# Reading a nanobody interface with a DUF4258 domain

A glutamine projects from a helix of this bacterial DUF4258 domain-containing protein, offering a polar side chain beside a largely hydrophobic surface. Close by, the target's N-terminal strand presents a backbone edge for pairing. Our binder, a nanobody, covers both features. All structures and binding effects described here are computed, and none has been tested by experiment.

Target sequence: MALVFSGHALKRMIIRNIDPQTVASIIAAGTCIAEYRDDKPFPSRLLSGWDGNRPIHVVAATDIENDLEYIITVYEPETGKWDESFTKRRTL

Starting nanobody: EVQLVESGGGLVQPGGSLRLSCAASGRTDSITTMGWYRQAPGKGRELVAGIKRSSGSKGYADSVKGRFTISRDNAKNTLYLQMNSLRPEDTAVYYCAFYRAEIIDGFLIVTLYWGQGTLVTVSS

A model of the two together, with the target as the first chain:
């Protein structure tokens, strides 16, 4: 399995102080909390994981034929919008 | 390519110890991070411990801190996990993983290599 980061995606991760290895571990062992099976050119999913005590969400598109994960976005979810596990949106 | 072979799993009583080994072969020159994952029956895979090649910096899951120690021997291309004070909830198949990071045509490519796993059973 290989993860693909563009220069722009990597720059945003550096600004947010998120290592590529943290993203890789979330792809490998994170909780899948949403799937977007109709996304083009590849289906994508939202994964939740942790960098120490910091919650991290990763959106990745899966090219299953080539065993590649394209990293679309990486962010720290807002505490007020998510439950304590950061896997369910709070209803407002 | 990189091939990983885990060994050292087995049956052990609660409170016991095991040492897992992961022998790496092939093209290991750009490996940046190594780690251990585990998967209990019916559960998702979880990160247990990791170590960065350049700095030697180590990280552990909260559930194993103080009981497990990750280490490596670069001369032998071998990664270790010392597991002490084992508990029944540590029962799982343990996988070692190596991370390769390369820049190809302006993209960062991170490749994960996995072993086939070694079973650890902690039971009375």
């Amino acid at each position: 399995m290989a993860l693909v980061f563009s220069g722009h995606a990597l720059k945003r991760m550096i600004i947010r102080n998120i290592d590529p290895q943290t993203v890789a571990s979330i792809i490998a062992a994170g909780t899948c909390i949403a799937e977007y099976r109709d996304d083009k050119p590849f289906p994508s999913r939202l994964l939740s994981g942790w960098d120490g005590n910091r919650p991290i969400h990763v959106v990745a598109a899966t090219d299953i034929e080539n065993d590649l994960e394209y990293i679309i976005t990486v962010y720290e979810p807002e505490t007020g919008k998510w439950d304590e596990s950061f896997t369910k949106r709070r209803t407002l | 390519e990189v091939q990983l072979v885990e060994s050292g799993g087995g049956l052990v009583q609660p409170g016991g110890s095991l040492r897992l080994s992961c022998a790496a072969s092939g093209r290991t020159d750009s490996i940046t991070t190594m780690g251990w994952y585990r998967q209990a029956p019916g559960k998702g895979r979880e990160l247990v411990a990791g170590i960065k090649r350049s700095s030697g910096s180590k990280g552990y899951a909260d559930s194993v801190k103080g009981r497990f120690t990750i280490s490596r021997d670069n001369a032998k291309n071998t990664l270790y996990l010392q597991m002490n004070s084992l508990r029944p909830e540590d029962t799982a198949v343990y996988y070692c993983a190596f991370y390769r990071a390369e820049i190809i045509d302006g993209f960062l490519i991170v490749t994960l290599y996995w072993g086939q796993g070694t079973l650890v059973t902690v039971s009375s």

Numbering runs sequentially along each chain and follows no antibody scheme. The glutamine is target Q21, which meets T32 and T33 of the binder's CDR1 loop. In CDR3, binder L108, V110 and L112 pair their backbones with target F5, L3 and M1, like an added β-strand. Each mutant is built on the best design so far, the incumbent, and its edits carry forward only if it takes the incumbent's place.

## The paired strand and its surroundings

Relative to the starting design, I109L with L112H makes the nanobody a far poorer predicted binder. In the incumbent's CDR3, I109 rests against target V4, while L112 both packs and pairs with target M1. The mutant cannot be placed reliably on the target, so there are no new contacts to read. A polar histidine may suit the methionine poorly, but the reshaped side chain at 109 could also be responsible.

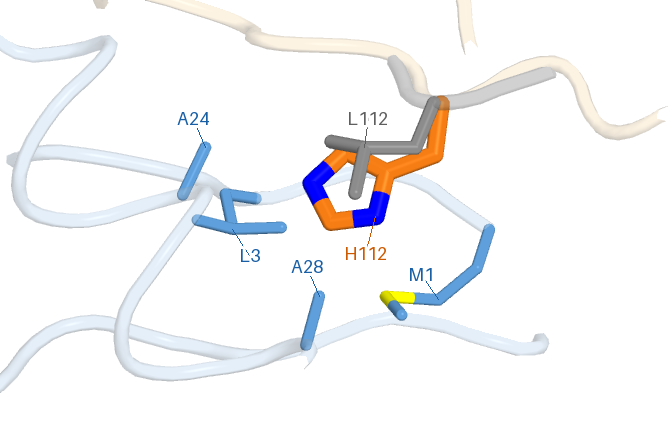
Binder edit L112H beside target M1, L3, A24 and A28, with the old side chain gray, the new one orange and target residues blue. Only one of the repeated predictions is pictured each time, with dashes for its possible hydrogen bonds; only those that persist from model to model count as bonds in the text.

With K52N and L108I, the nanobody is expected to bind much more loosely. K52, in CDR2, forms a salt bridge with target D19, and L108 nestles against target F5, L10 and P20. No dependable complex emerges for the mutant. Neutral asparagine cannot form that bridge, and isoleucine branches closer to the backbone than leucine, so either lost charge or altered shape could be the cause.

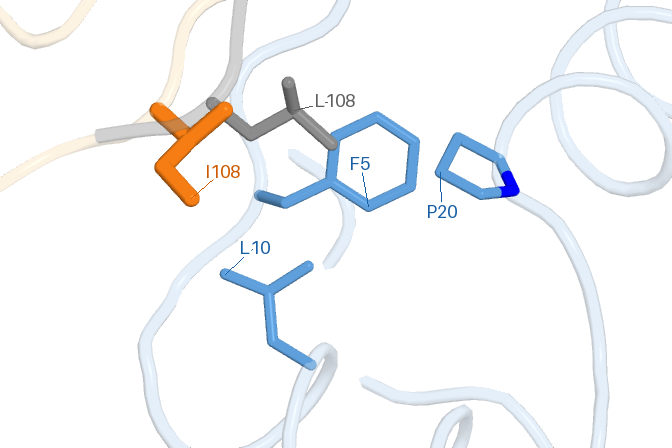
Binder edit L108I among target F5, L10 and P20.

The predicted effect of A101I with L112M is improved engagement. In CDR3, A101 has no lasting contact, whereas I101 reaches target P20 and Q21. M112 keeps the backbone bond to target M1 but shifts its packing to target L3 and A24, and binder T33 gains a hydrogen bond to target Q21. Both edits plausibly bury more hydrophobic surface, and both carry forward in the new incumbent.

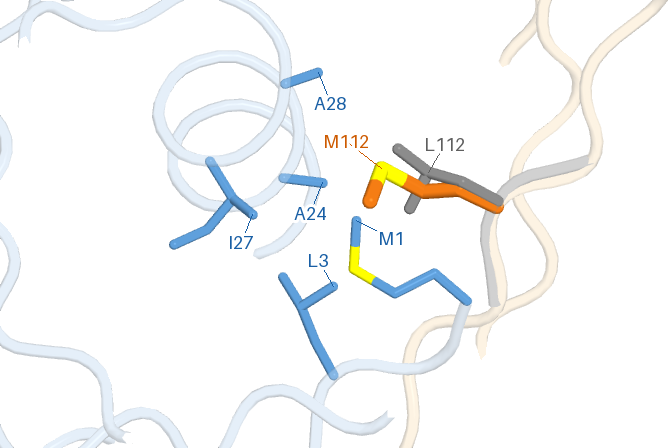
Binder edit L112M with target M1, L3, A24, I27 and A28.

The modeled interaction of the I101L and M112L mutant loses strength against this incumbent. L101 touches target P20 and Q21 just as isoleucine does. L112 keeps its backbone bond, but its side chain withdraws from target L3 and A24 to target M1. This suggests that flexible, unbranched methionine fits better between strand and helix, although the edit at 101 may contribute.

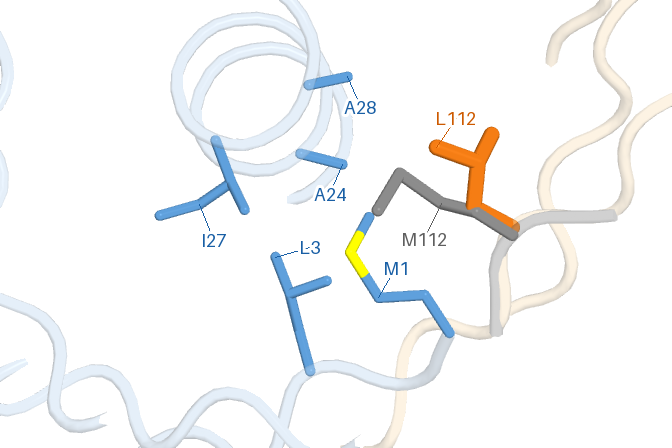
Binder edit M112L near target M1, L3, A24, I27 and A28.

## Between strand and helix

Compared with the incumbent, T33E with V110Y gives a far poorer predicted binder. Binder T33 packs and hydrogen-bonds with target Q21, while V110 pairs with target L3 and leans on target F5. The mutant's placement is uncertain. Valine is compact and favors strands, so a tyrosine ring could crowd the pairing, while glutamate adds a charge that may find no partner.

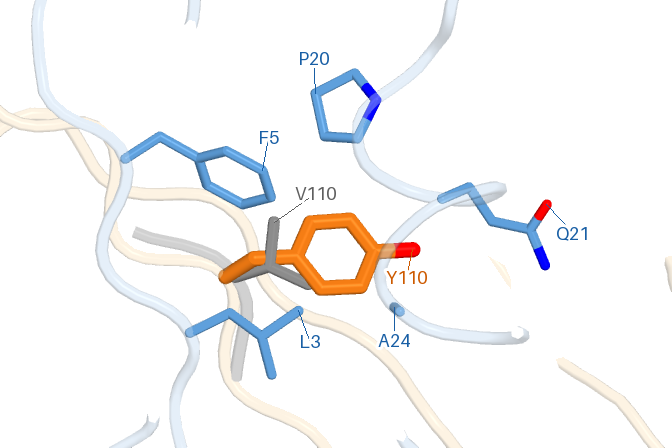
Binder edit V110Y facing target L3, F5, P20, Q21 and A24.

Once Y99R and M112R are introduced, predicted binding becomes much looser. In the incumbent's CDR3, Y99 lies against target Q21 and A24, and M112 against target L3 and A24. The arginines cannot be assigned contacts with any confidence. Burying charge is costly, and placing it around a small nonpolar alanine is a likely problem.

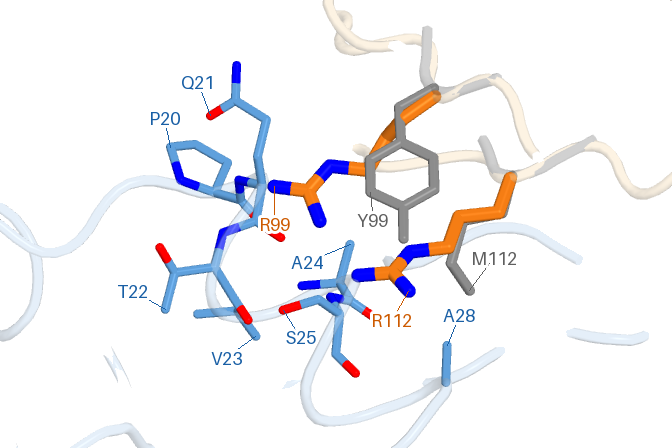
Binder edits M112R and Y99R, overlaid on the earlier design's pose, beside target P20 through S25 and A28.

For I101G with T111L, computed engagement is sharply reduced. Binder I101 covers target P20 and Q21, whereas T111, on the CDR3 strand, only grazes target M1 and A2. The mutant has no trustworthy bound arrangement. Glycine removes the side chain and may loosen the loop, and replacing β-branched threonine may weaken the strand.

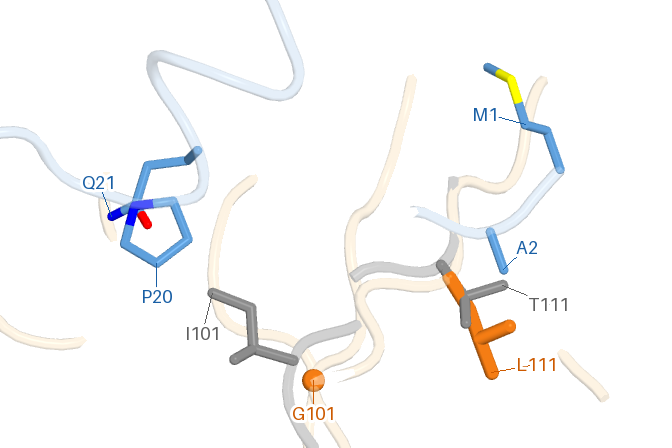
Binder edits T111L and I101G with target M1, A2, P20 and Q21.

## The hydrophobic patch around target F5

With T32A and L108I, the predicted interaction loses much of its strength, and the binding geometry is unresolved. In this incumbent T32 merely brushes target Q21, while L108 pairs with target F5 and packs among target F5, L10 and P20. L108I has now accompanied a large loss with two different partners. That makes it the likelier cause and suggests that the patch distinguishes even between isomers.

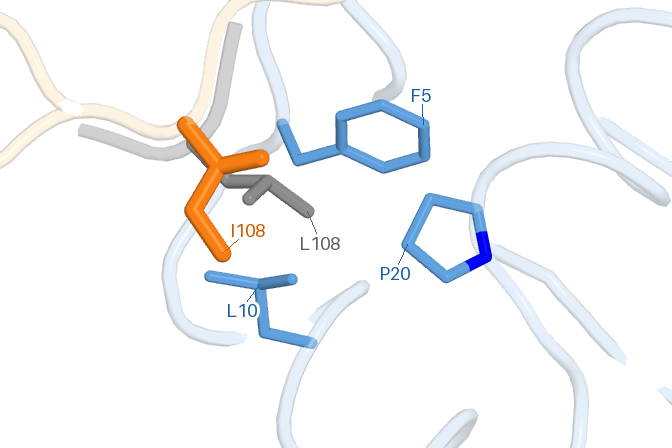
Binder edit L108I against target F5, L10 and P20.

Relative to the incumbent, F107W with L108Y makes a much poorer binder in the model. F107, in CDR3, rests on target V4, next to the patch that L108 occupies. Both replacements are bulkier, and no credible complex shows where they go. Tyrosine may overfill the space that leucine uses, though tryptophan cannot be cleared of blame.

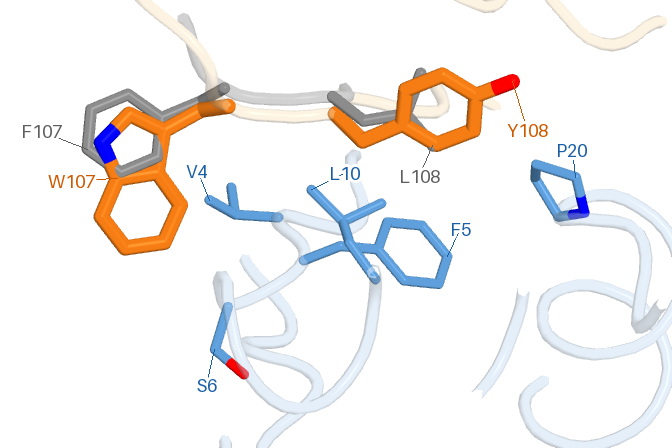
Binder edits L108Y and F107W with target V4, F5, S6, L10 and P20.

Given Y99F and V110F, the nanobody is expected to bind far more loosely. Binder Y99 contacts target Q21 and A24, and V110 contacts target L3 and F5, but neither phenylalanine can be located reliably. The first edit removes only a hydroxyl, while the second puts a ring in the middle of the paired strand. Crowding at 110 would fit the earlier V110Y result too.

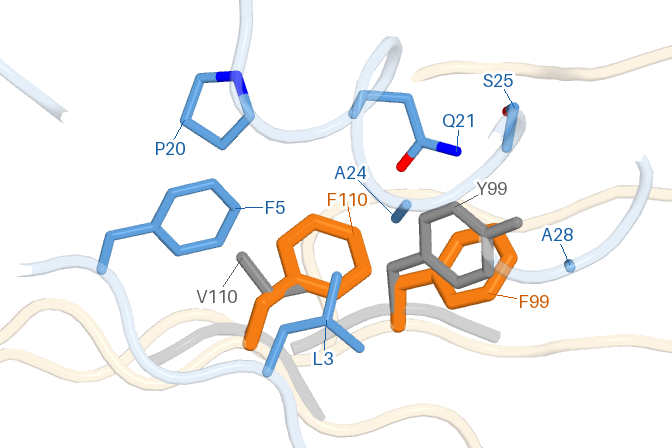
Binder edits V110F and Y99F near target L3, F5, Q21, A24 and S25.

The predicted effect of L108T with V110Q is a large drop in engagement. The incumbent's leucine and valine both press on target F5, and without them the model finds no convincing fit. Threonine and glutamine could in principle make the same backbone bonds, but their polar side chains probably cover a phenyl ring poorly. Strand pairing seems to need support from side-chain packing.

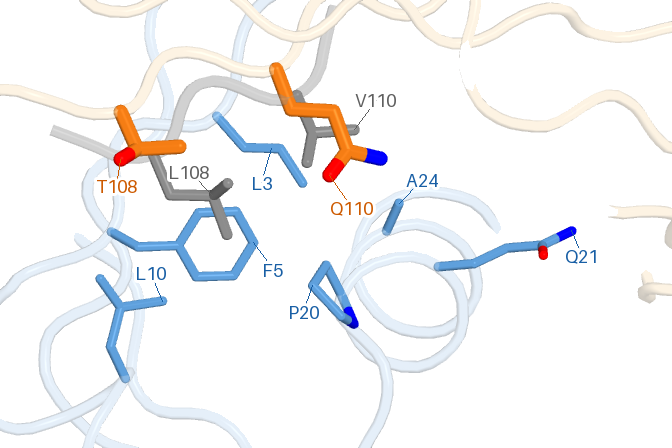
Binder edits V110Q and L108T around target L3, F5, L10 and P20.

The modeled interaction of the V110F and M112L mutant is far weaker than the incumbent's. These edits replace the side chains lying on target F5 and on target L3 and A24, and the resulting contacts are unknown. Leucine at 112 permits a defined complex in earlier designs, so suspicion falls mainly on the ring at 110.

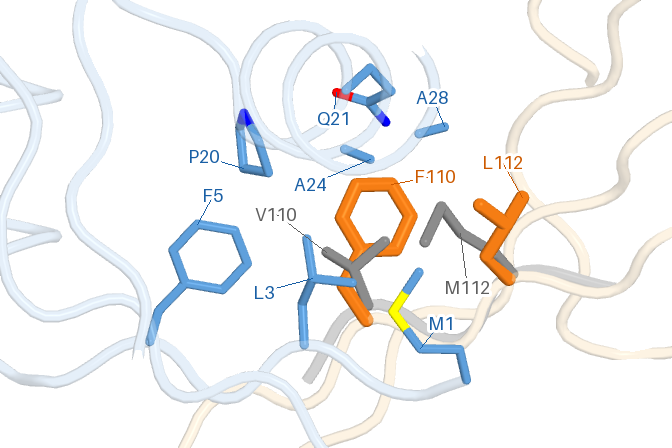
Binder edits V110F and M112L with target M1, L3, F5, A24 and A28.

## The helix face and the neighboring strand

Against the incumbent, T33S with I101E gives a roughly equivalent predicted binder. S33 still touches target Q21 but lacks threonine's hydrogen bond. E101 keeps contact with target P20 and lets go of target Q21, as does binder Y99. These losses do not explain the level outcome, though they hint that this rim tolerates change. The incumbent stays.

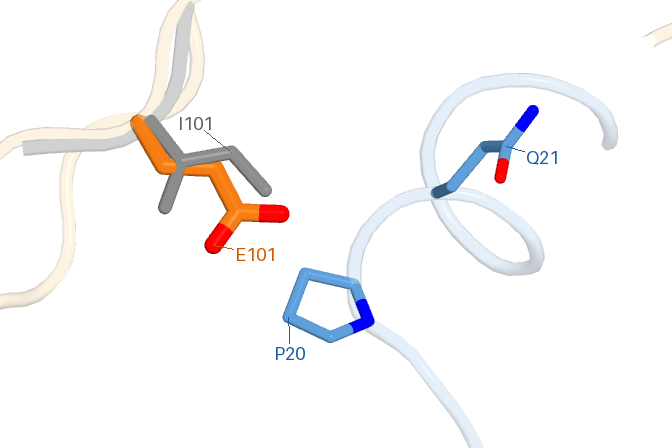
Binder edit I101E beside target P20 and Q21.

With L108Y and I109V in place, binding is predicted to be much looser. In the incumbent, L108 fills the patch of target F5, L10 and P20, and I109 lies on target V4. The mutant's position is indeterminate. Valine preserves β-branching and removes just one carbon, so tyrosine, already seen in another large loss, is the more plausible cause.

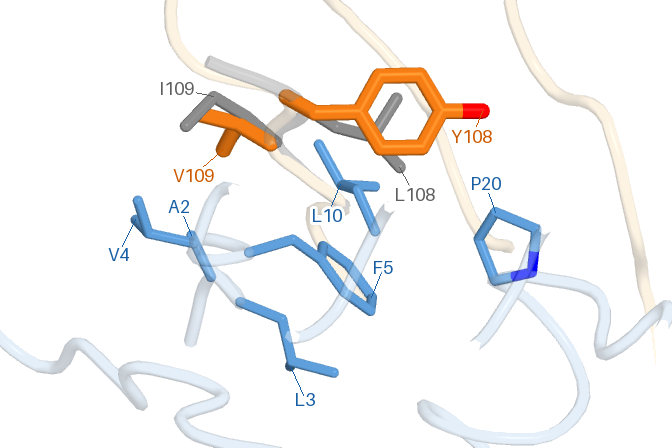
Binder edits L108Y and I109V near target V4, F5, L10 and P20.

For Y99S with M112F, computed engagement is reduced. S99 trades tyrosine's packing on target Q21 and A24 for a hydrogen bond to that glutamine. F112 keeps the backbone bond and touches target M1, A24 and A28, but misses target L3, which methionine reaches. A ring can evidently be accommodated at 112, and the loss may reflect poorer packing at either position.

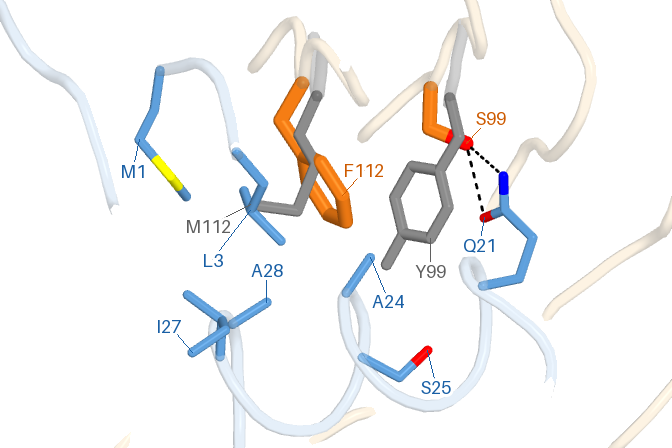
Binder edits M112F and Y99S with target M1, L3, Q21, A24 and A28.

With Y99Q and F107R, the predicted interaction gains strength over the incumbent. Q99 gives up tyrosine's contact with target A24, still packs against target Q21, and hydrogen-bonds to that residue's backbone and to target S25. Binder framework residue Y37 also gains a hydrogen bond to target S25, while binder T33 loses its bond to target Q21. R107 only skims target V4, where phenylalanine packs. The new polar network is the more visible explanation, but the edits are not tested apart. Both enter the new incumbent.

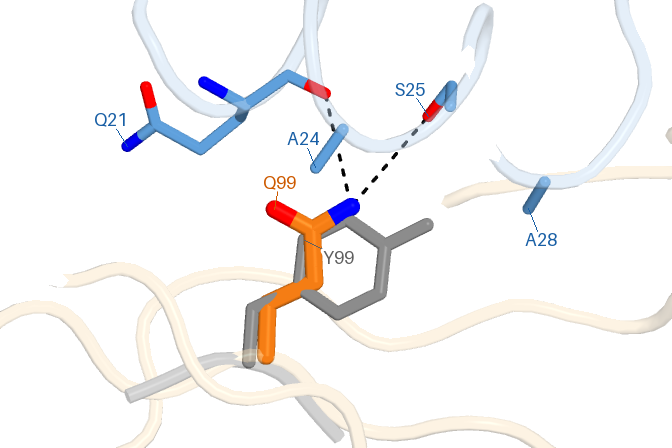
Binder edit Y99Q facing target Q21, A24, S25 and A28.

Relative to that incumbent, T33S with I101A makes a better predicted binder. S33 maintains threonine's packing on target Q21, while A101 gives up isoleucine's contacts with target P20 and Q21. Meanwhile, binder T32 gains both packing and a hydrogen bond with target Q21. The smaller side chains may let CDR1 settle around the glutamine, a reminder to look at unedited neighbors. This mutant becomes the incumbent.

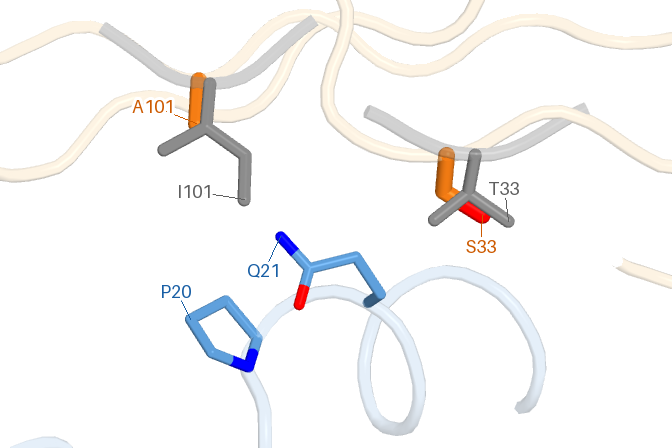
Binder edits I101A and T33S beside target P20 and Q21.

Once K52N and M112K are introduced, the nanobody is expected to bind far more loosely. Binder K52 bridges to target D19, and M112 now lies against target M1, A24 and A28. The mutant yields no reliable complex. It removes a charge from a site with a partner and adds one among nonpolar residues, and either could be costly.

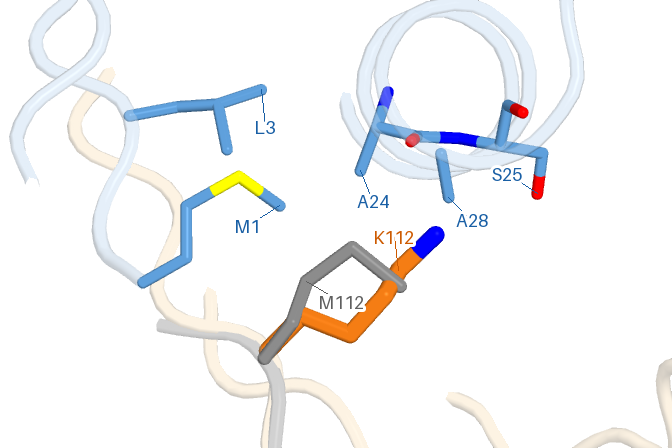
Binder edit M112K, overlaid on the earlier design's pose, with target M1, L3, A24, S25 and A28.

## The interface as a whole

The best design carries T33S, Y99Q, F107R and L112M, with position 101 back at its original alanine. It is predicted to bind far better than the start, and its interface is modeled with confidence.

Final nanobody: EVQLVESGGGLVQPGGSLRLSCAASGRTDSITSMGWYRQAPGKGRELVAGIKRSSGSKGYADSVKGRFTISRDNAKNTLYLQMNSLRPEDTAVYYCAFQRAEIIDGRLIVTMYWGQGTLVTVSS

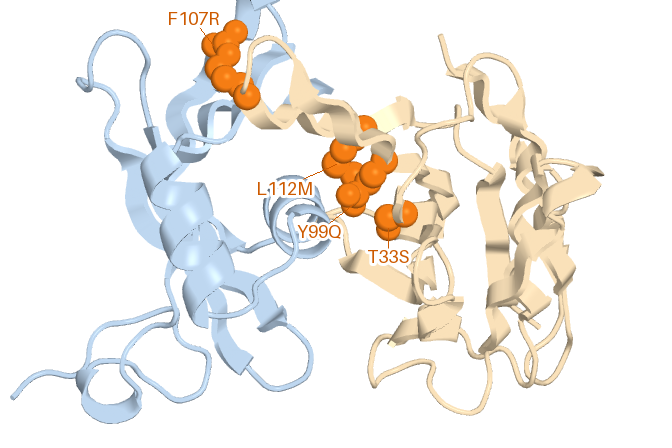
The whole final complex, with the target pale blue, the binder pale orange and side chains that differ from the start as orange spheres.

The predictions favor a CDR3 strand whose positions 108, 110 and 112 pair with target F5, L3 and M1, backed by well-fitted hydrophobic side chains. That means leucine at 108, compact valine at 110 and flexible methionine at 112, with isoleucine at 109 over target V4.

Along the helix, they favor neutral hydrogen-bonding partners: binder Q99 and T32 for target Q21, with small S33 alongside, and binder Y37 for target S25. Binder K52 complements target D19. In the framework, Y37 and W114 cover target A28, and R45 hydrogen-bonds to its backbone. Binder positions 101 and 107 appear not to need close packing.

Because the edits come in pairs, warnings about individual positions remain inferences. The predictions argue against reshaping binder L108, putting rings or polar groups at 110, placing histidine or positive charge at 112, and removing the charge at 52. They also disfavor glycine at 101 combined with leucine at 111.